A nanobody against the flagellar protein FliS

The starting design was a 120-residue nanobody, modelled against a mostly helical surface of the flagellar biosynthetic protein FliS from Polynucleobacter.

Target: MNKAALKYADGNNLTSVMAADARELIVLIHERIFDHLTTAKKALENDQMPADSFVKASDLIIKGLLGCLDYKKGKEIAENLSVIYLWSIQELISARAERSADKVQDVINTLTPLYEAWVEISDRV

Starting nanobody: DVQLVESGGGLVQAGGSLGLSCAASGTISNIIFMGWYRQAPGKQREMVATSIEDDRTIYADSAKGRFTISRDNAKNTVYLQMNSLKPEDTAVYYCNYLVWDDSGNLLSYWGQGTQVTVSS

Predicted complex (target, then binder):
Amino acid sequence: MNKAALKYADGNNLTSVMAADARELIVLIHERIFDHLTTAKKALENDQMPADSFVKASDLIIKGLLGCLDYKKGKEIAENLSVIYLWSIQELISARAERSADKVQDVINTLTPLYEAWVEISDRV
Amino acid sequence: DVQLVESGGGLVQAGGSLGLSCAASGTISNIIFMGWYRQAPGKQREMVATSIEDDRTIYADSAKGRFTISRDNAKNTVYLQMNSLKPEDTAVYYCNYLVWDDSGNLLSYWGQGTQVTVSS
């Protein structure tokens, strides 16, 4: 999944599917997702069940990221990003069920290049 | 207490068409996604198509232009119309519902699967 995320980290592609006034919010949403994922990974490494962190990260991906994509202006790009975000949600469900810190890290690794691309676009404005 | 039941699988020749359906037995509320996944022998399960809302759909690259997902919200039923089938589409097809339960947990329900076999 990391290679797919890198393919879509081109800033020109991202601007076609996200309103300019939402870009800073999308960066903040990714940061909140990473906070929850990092918390979940650390808890799993200490044999704790971080149910609240899983719920909050998944909710931010569903409502904050998938909910912000403009399918009418960039249907193919929005669909491809949605595949990555949907994969992330399903992987987090599996990570919780299996208590797998490695699967949480896989989601972090997959989302990181998208986040970095959003940061570059947000800094330009 | 919720069961997803697929139907419509079978044997079809390349170039043919097949329609799949998936219905939920039992009460489901707060459905987020209804979708179709498939697993070919020796491969991992992969997403084929997902319906978020009536007008928002997500397709895997392999399905675009050939497969169409639709839903009947009154029946909590999701459909997959598969056209221009290829031998590479041979797989067990699973429906998947993603839901929020009453406690705010995210749950993923899966059907038992229906075999689709496309002969050359």

Residues are numbered sequentially along each chain, without an antibody scheme. Every structure and effect on binding here was computed by a predictive model, not measured.

The nanobody's CDR3 lay across the target's Asp59, Ile62 and Ile93 and reached Arg96, while its Tyr37, Asn96 and Ser108 hydrogen-bonded to the target's Gln90. CDR1 covered the target's Ile62, Leu66, Leu86 and Ile89. CDR2 met the target's Tyr71, Ser82 and Leu86, and framework Lys64 formed a salt bridge with the target's Glu79. Each variant was made from the best nanobody so far, which we will call the template.

The first variant combined p.Ile52Leu and p.Asn105Trp. In CDR2, Ile52 had grazed the target's Tyr71, and in CDR3, Asn105 had hydrogen-bonded to the target's Arg96. Affinity was estimated to be higher than the template's, and both mutations were kept. Leu52 stayed marginal, while Trp105 lay against the target's Ala51 and Arg96. A broad ring may bury more surface here than a small amide, although the two mutations were not separated.

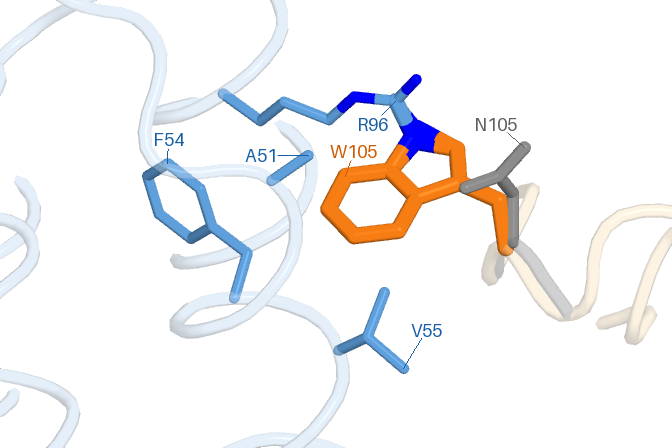
The p.Asn105Trp site with the target's Ala51, Phe54, Val55 and Arg96, showing the old side chain in gray, the new in orange and target residues in blue. Each close-up shows one of several predicted models, with close polar atoms joined by dashes; the text follows the consensus of the predictions, so the two can differ.

Next came p.Leu98Met and p.Leu106Ile in CDR3. Leu98 had rested on the target's Ile89 and Ile93, and Leu106 on its Ile62 and Ile93. According to the prediction, this variant bound worse than the template. Met98 traded the target's Ile93 for Gln90, and Ile106 added Ser58. Either the flexible methionine or the beta-branched isoleucine may have fitted this hydrophobic patch less well.

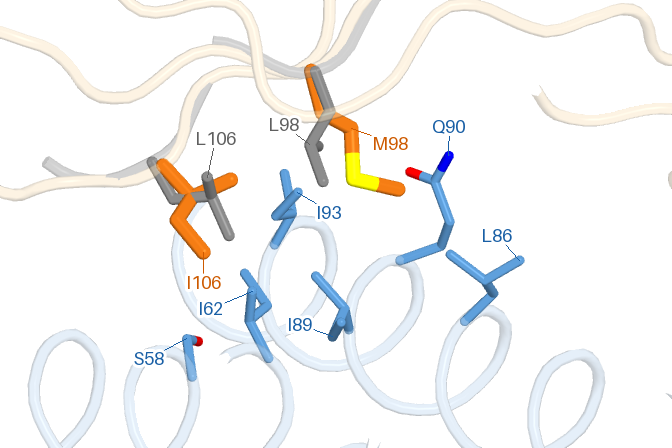
Mutations p.Leu106Ile and p.Leu98Met beside the target's Ile62, Ile89, Gln90 and Ile93.

Then p.Ile58Arg was paired with p.Trp105His. Ile58, in CDR2, had contacted the target's Tyr71, Glu79 and Ser82, and Trp105 its Ala51 and Arg96. The outcome was a likely much looser binder. The model could not place it reliably, so its contacts are unknown. A long, charged side chain at one site and a smaller ring at the other could each have disrupted packing.

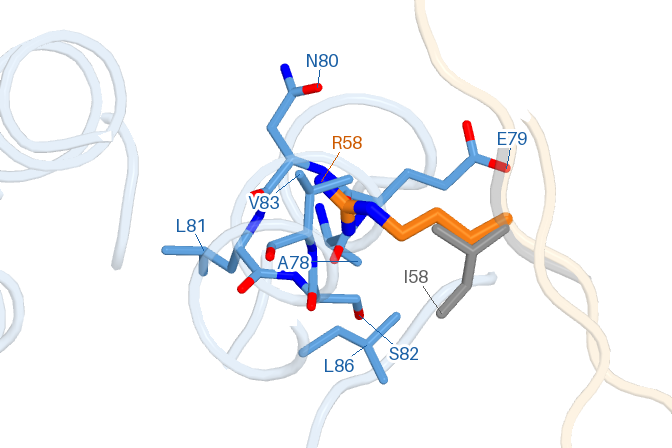
Mutation p.Ile58Arg, laid onto the template's pose, near the target's Glu79, Ser82 and Leu86.

The single mutation p.Leu106Pro replaced the leucine touching the target's Ile62 and Ile93. Once it was introduced, the nanobody became a much tighter predicted binder, and the new template. Pro106 kept both contacts and added the target's Ser58. Its neighbours shifted too: Trp105 left the target's Ala51 and gained Ser58 and Ile93, while Trp100 moved from the target's Asp59 to Lys63. Proline restricts the backbone, so it plausibly held CDR3 in a shape that seated Trp105 better.

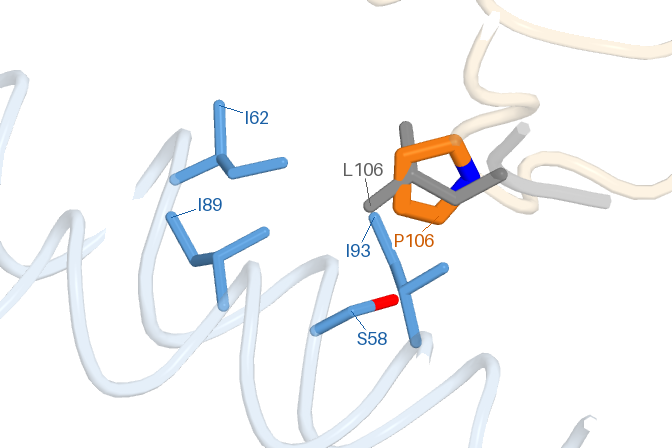
Mutation p.Leu106Pro among the target's Ser58, Ile62, Ile89 and Ile93.

The following variant carried p.Trp105Val and p.Pro106Thr. Trp105 had spanned the target's Phe54, Val55, Ser58, Ile93 and Arg96, and Pro106 its Ser58, Ile62 and Ile93. With both applied, binding was expected to weaken. Val105 reached only the target's Val55 and Arg96, and Thr106 only Ile93. Giving up both rings probably left this surface poorly covered.

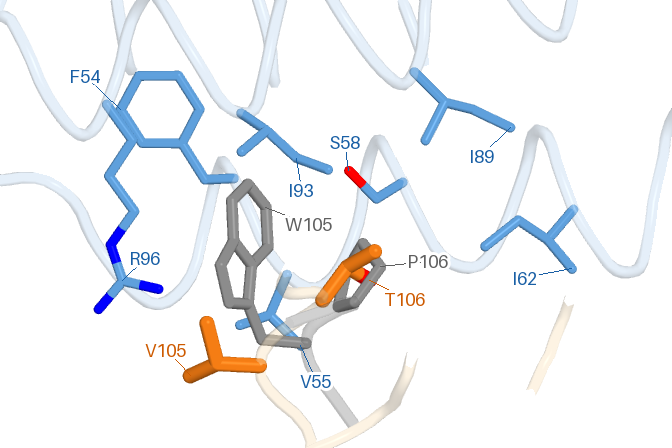
Mutations p.Trp105Val and p.Pro106Thr with the target's Phe54, Val55, Ile62, Ile93 and Arg96.

In CDR1 and CDR2, p.Phe33Thr, p.Ile58Val and p.Tyr59His came together. Phe33 had touched the target's Leu66 and Leu86, Ile58 its Glu79, Ser82 and Leu86, and Tyr59 had made a backbone hydrogen bond to its Glu79. Estimated affinity rose above the template's, and all three were carried forward. Thr33 only brushed the target's Leu86, Val58 exchanged Leu86 for Tyr71, and His59 kept the backbone bond. Pro106 gained the target's Ile89, but the binder's Asp61 came near the like-charged Glu76 of the target. Smaller side chains may have let the nanobody settle, though these contacts do not clearly explain the gain.

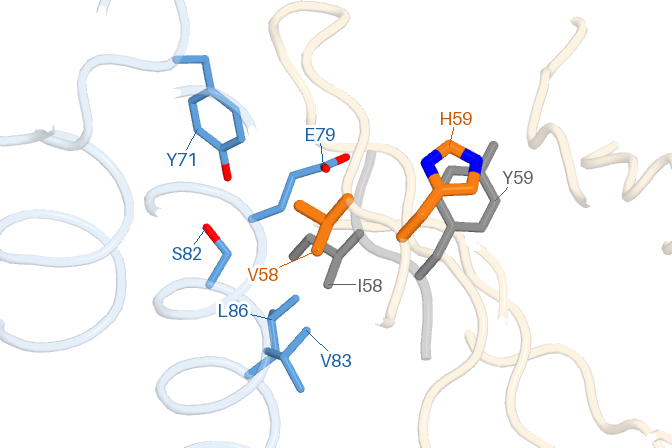
Mutations p.Ile58Val and p.Tyr59His beside the target's Tyr71, Glu79, Ser82 and Leu86.

With p.Pro106Leu, leucine returned in place of the proline contacting the target's Ser58, Ile62, Ile89 and Ile93. The model predicted poorer binding than for the template. Leu106 lost Ser58 but made a backbone hydrogen bond to the target's Arg96. Meanwhile Trp105 lost the target's Phe54 and Ser58, and Trp100 slid back to its Asp59. This supported the idea that proline positioned its neighbours, a role the added bond apparently could not replace.

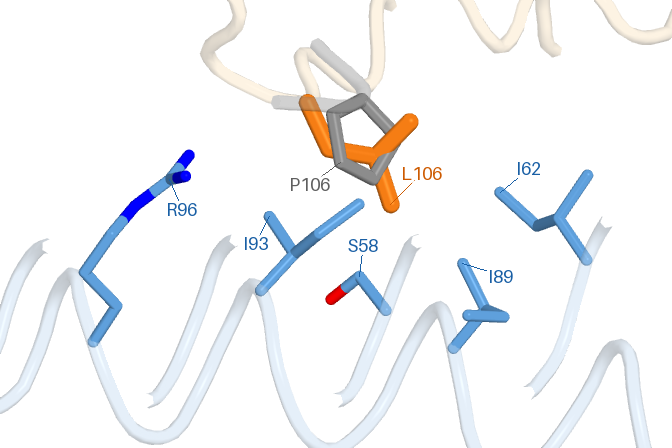
Mutation p.Pro106Leu with the target's Ser58, Ile62, Ile89, Ile93 and Arg96.

In CDR2, p.Thr50Leu was joined by p.Val58Phe. Thr50 had sat against the target's Leu86, and Val58 against its Tyr71, Glu79 and Ser82. The variant came out as a likely looser binder. Both new side chains touched the target's Leu86, but His59 lost its backbone bond to the target's Glu79, and Lys64 its packing against that residue. The added bulk may have pushed this edge of the nanobody away.

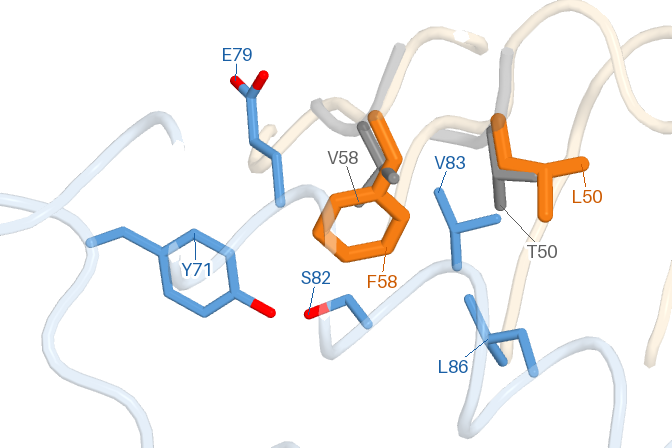
Mutations p.Val58Phe and p.Thr50Leu near the target's Tyr71, Glu79, Ser82 and Leu86.

CDR3 then received p.Gly104Val, p.Pro106Phe and p.Ser108His. Gly104 had skimmed the target's Val55 and Ser58, Pro106 had sat among its three isoleucines, and Ser108 had touched its Ile93 and hydrogen-bonded to its Gln90. With these in place, the nanobody became a far weaker predicted binder. No dependable pose emerged. Three larger residues may have crowded or reshaped the loop, but none can be singled out.

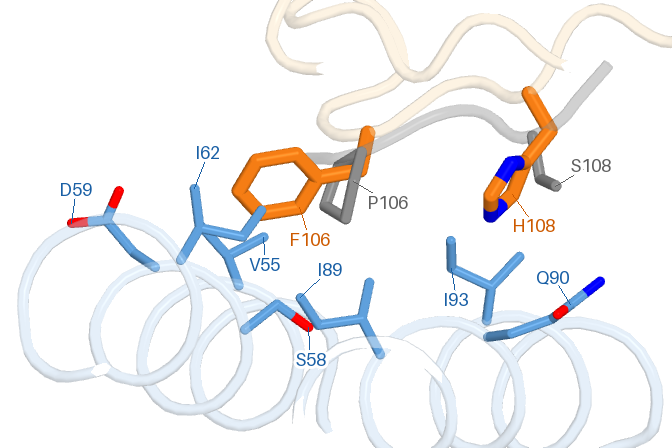
Mutations p.Pro106Phe and p.Ser108His facing the target's Ile62, Ile89, Gln90 and Ile93.

Another variant combined p.Gly104Glu and p.Pro106Arg, replacing the glycine near the target's Val55 and Ser58 and the proline against its isoleucines. Binding was expected to weaken greatly. Glu104 hardly met the target. Arg106 formed a salt bridge with the target's Asp59 and a backbone bond to its Arg96, but of the isoleucines it kept only Ile93. Trp105 lost the target's Phe54 and Leu92. The polar gains seemingly did not repay the lost hydrophobic fit.

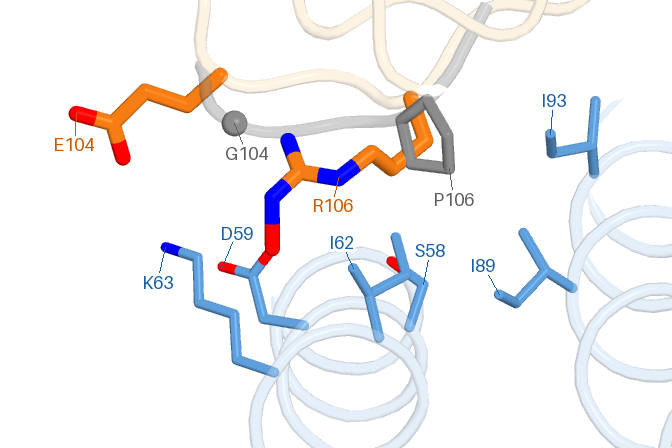
Mutations p.Pro106Arg and p.Gly104Glu with the target's Ser58, Asp59, Ile62 and Ile93.

The mutation p.Ser103Lys changed a CDR3 residue that had only grazed the target's Val55. Estimated affinity was close to that of the template, which stayed in place. Lys103 made the same faint contact, suggesting that this position faced mostly solvent, where a charge is easily accommodated.

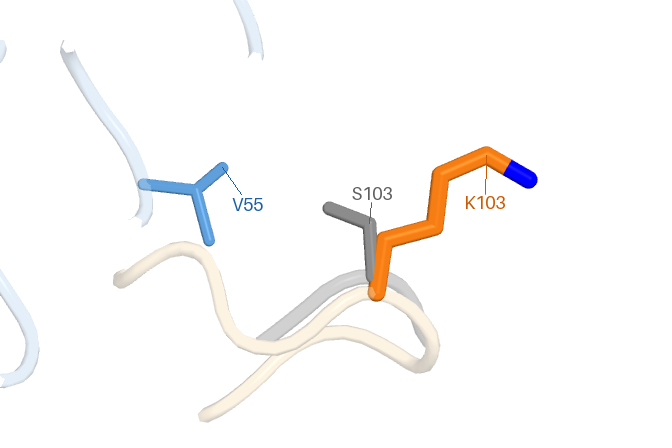
Mutation p.Ser103Lys beside the target's Val55.

Next were p.Arg56Lys, p.Trp105Asn and p.Pro106Leu. Arg56 had leaned on the target's Tyr71 and hydrogen-bonded to its Leu66 backbone, while Trp105 and Pro106 had covered the target from Phe54 across to Ile93 and Arg96. According to the prediction, the variant bound less well than the template. Lys56 kept Tyr71 and bonded to the target's Gly67 backbone instead. Asn105 scarcely reached the target, and Leu106 held only its Ile62 and Ile93. Losing the proline had been costly alone, so the other mutations' shares were unclear.

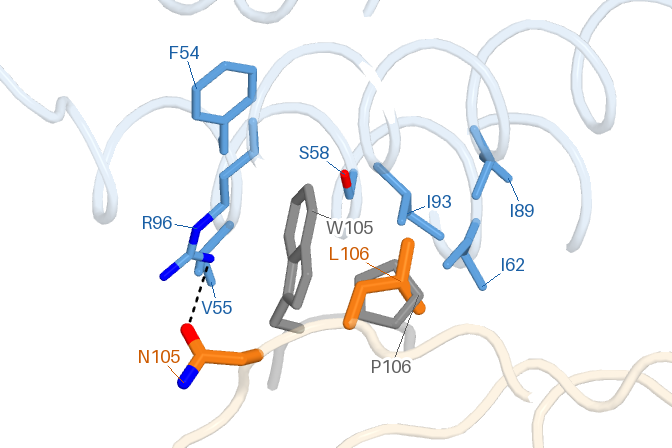
Mutations p.Pro106Leu and p.Trp105Asn with the target's Phe54, Val55, Ile62, Ile93 and Arg96.

On its own, p.Val58Leu lengthened the side chain touching the target's Tyr71, Glu79 and Ser82. The binder was likely on par with the template, and valine was retained. Leu58 exchanged the target's Tyr71 for Val83. Lys64 lost its packing against the target's Glu79, but Asp61 no longer sat near the target's Glu76. These changes may have cancelled, leaving either aliphatic residue acceptable.

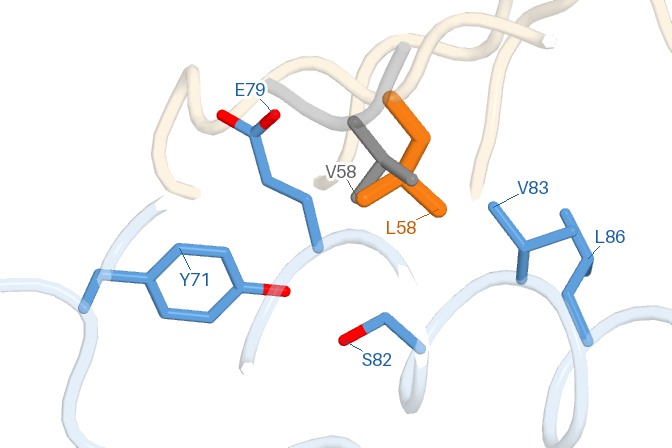
Mutation p.Val58Leu among the target's Tyr71, Glu79, Ser82 and Val83.

Then came p.Val58Asn, p.Ser103Tyr and p.Pro106Leu. Val58 had contacted the target's Tyr71, Glu79 and Ser82, Ser103 had brushed its Val55, and Pro106 had met its Ser58 and isoleucines. Once these were introduced, the nanobody became a much weaker predicted binder. Asn58 hydrogen-bonded to the target's Tyr71 but lost Ser82, and Tyr103 found no lasting partner. Leu106 kept proline's contacts, yet Trp105 lost the target's Phe54. The drop exceeded that from p.Pro106Leu alone, perhaps because a polar residue suited position 58 poorly.

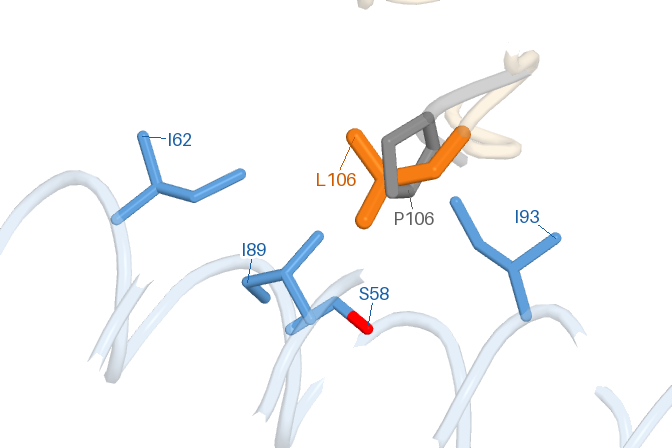
Mutation p.Pro106Leu against the target's Ser58, Ile62, Ile89 and Ile93.

A further variant joined p.Leu52Tyr, p.Leu98Val and p.Pro106Leu. Leu52 had lightly touched the target's Leu66 and Tyr71, Leu98 had skirted its Leu86, Ile89, Gln90 and Ile93, and Pro106 had sat as before. Binding was expected to weaken sharply. Tyr52 pressed against the target's Leu66 and Gly67, Val98 stayed marginal, and Leu106 kept proline's partners. However, Val58 lost the target's Tyr71, and His59 its bond to the target's Glu79. The tyrosine may have displaced CDR2, compounding the loss of proline.

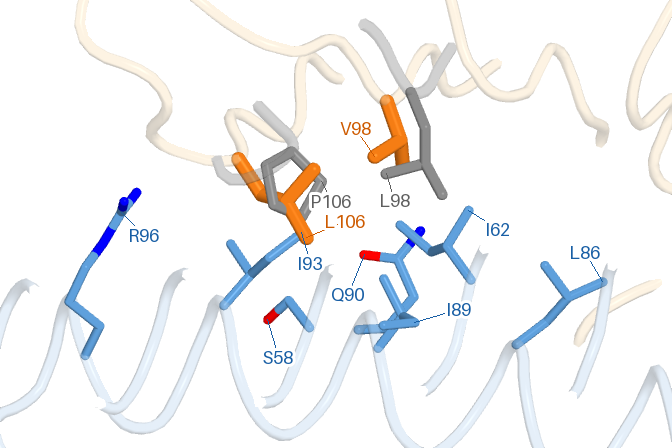
Mutations p.Pro106Leu and p.Leu98Val near the target's Ile62, Leu86, Ile89 and Ile93.

Mutations p.Val58Thr, p.Pro106Ala and p.Ser108Met altered the valine at the target's Tyr71, Glu79 and Ser82, the proline at its isoleucines, and the serine bonded to its Gln90. Affinity was estimated to be far below the template's. Thr58 hydrogen-bonded to the target's Tyr71 and Ser82, but His59 lost its bond to the target's Glu79. Ala106 hardly reached the isoleucines, and Met108 touched Gln90 without a hydrogen bond. Losses in both loops probably outweighed the new bonds.

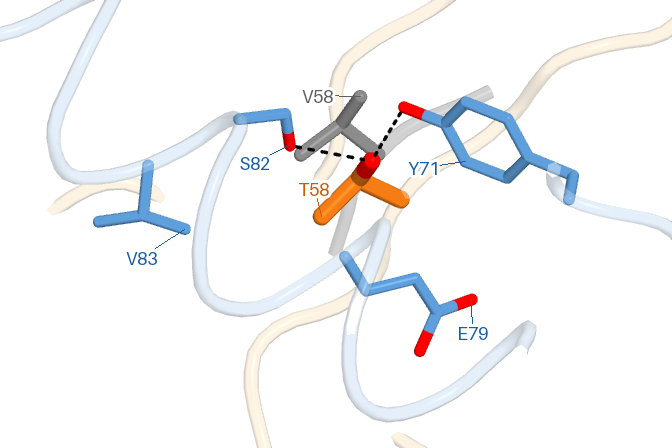
Mutation p.Val58Thr with the target's Tyr71, Glu79, Ser82 and Val83.

The best design overall was therefore the sixth variant, carrying p.Phe33Thr, p.Ile52Leu, p.Ile58Val, p.Tyr59His, p.Asn105Trp and p.Leu106Pro. It was predicted to bind far better than the start, with a confidently modelled interface.

Final nanobody: DVQLVESGGGLVQAGGSLGLSCAASGTISNIITMGWYRQAPGKQREMVATSLEDDRTVHADSAKGRFTISRDNAKNTVYLQMNSLKPEDTAVYYCNYLVWDDSGWPLSYWGQGTQVTVSS

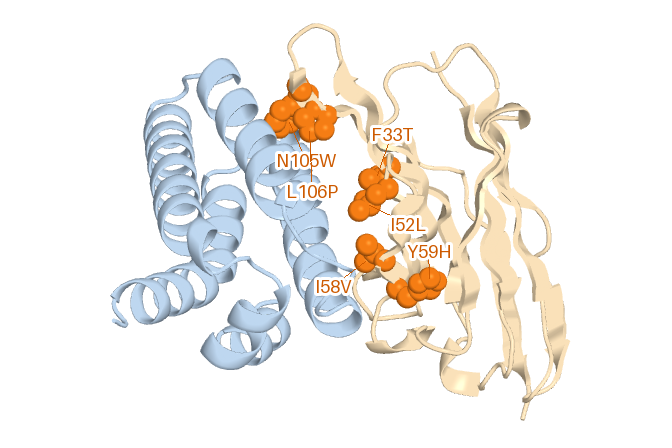
The final complex, with the target pale blue, the binder pale orange and side chains that differ from the start as orange spheres.

So what did this target want? Most clearly, the predictions favored proline at binder position 106, against the target's Ser58, Ile62, Ile89 and Ile93. They also favored designs with a broad tryptophan at 105, spanning the target's Phe54, Val55, Leu92 and Arg96, and a modest aliphatic residue, valine or leucine, at 58. The best model retained hydrogen bonds from the binder's Tyr37, Asn96 and Ser108 to the target's Gln90, and held the target's Glu79 through the His59 backbone and a Lys64 salt bridge. Position 103 tolerated lysine.

The predictions argued against replacing Pro106. With less certainty, since these mutations came in combinations, they disfavored shrinking Trp105, adding bulk in CDR2 or at 104 and 108, and placing polar or charged residues at 58. New hydrogen bonds and salt bridges did not rescue variants that gave up the close fit of CDR3.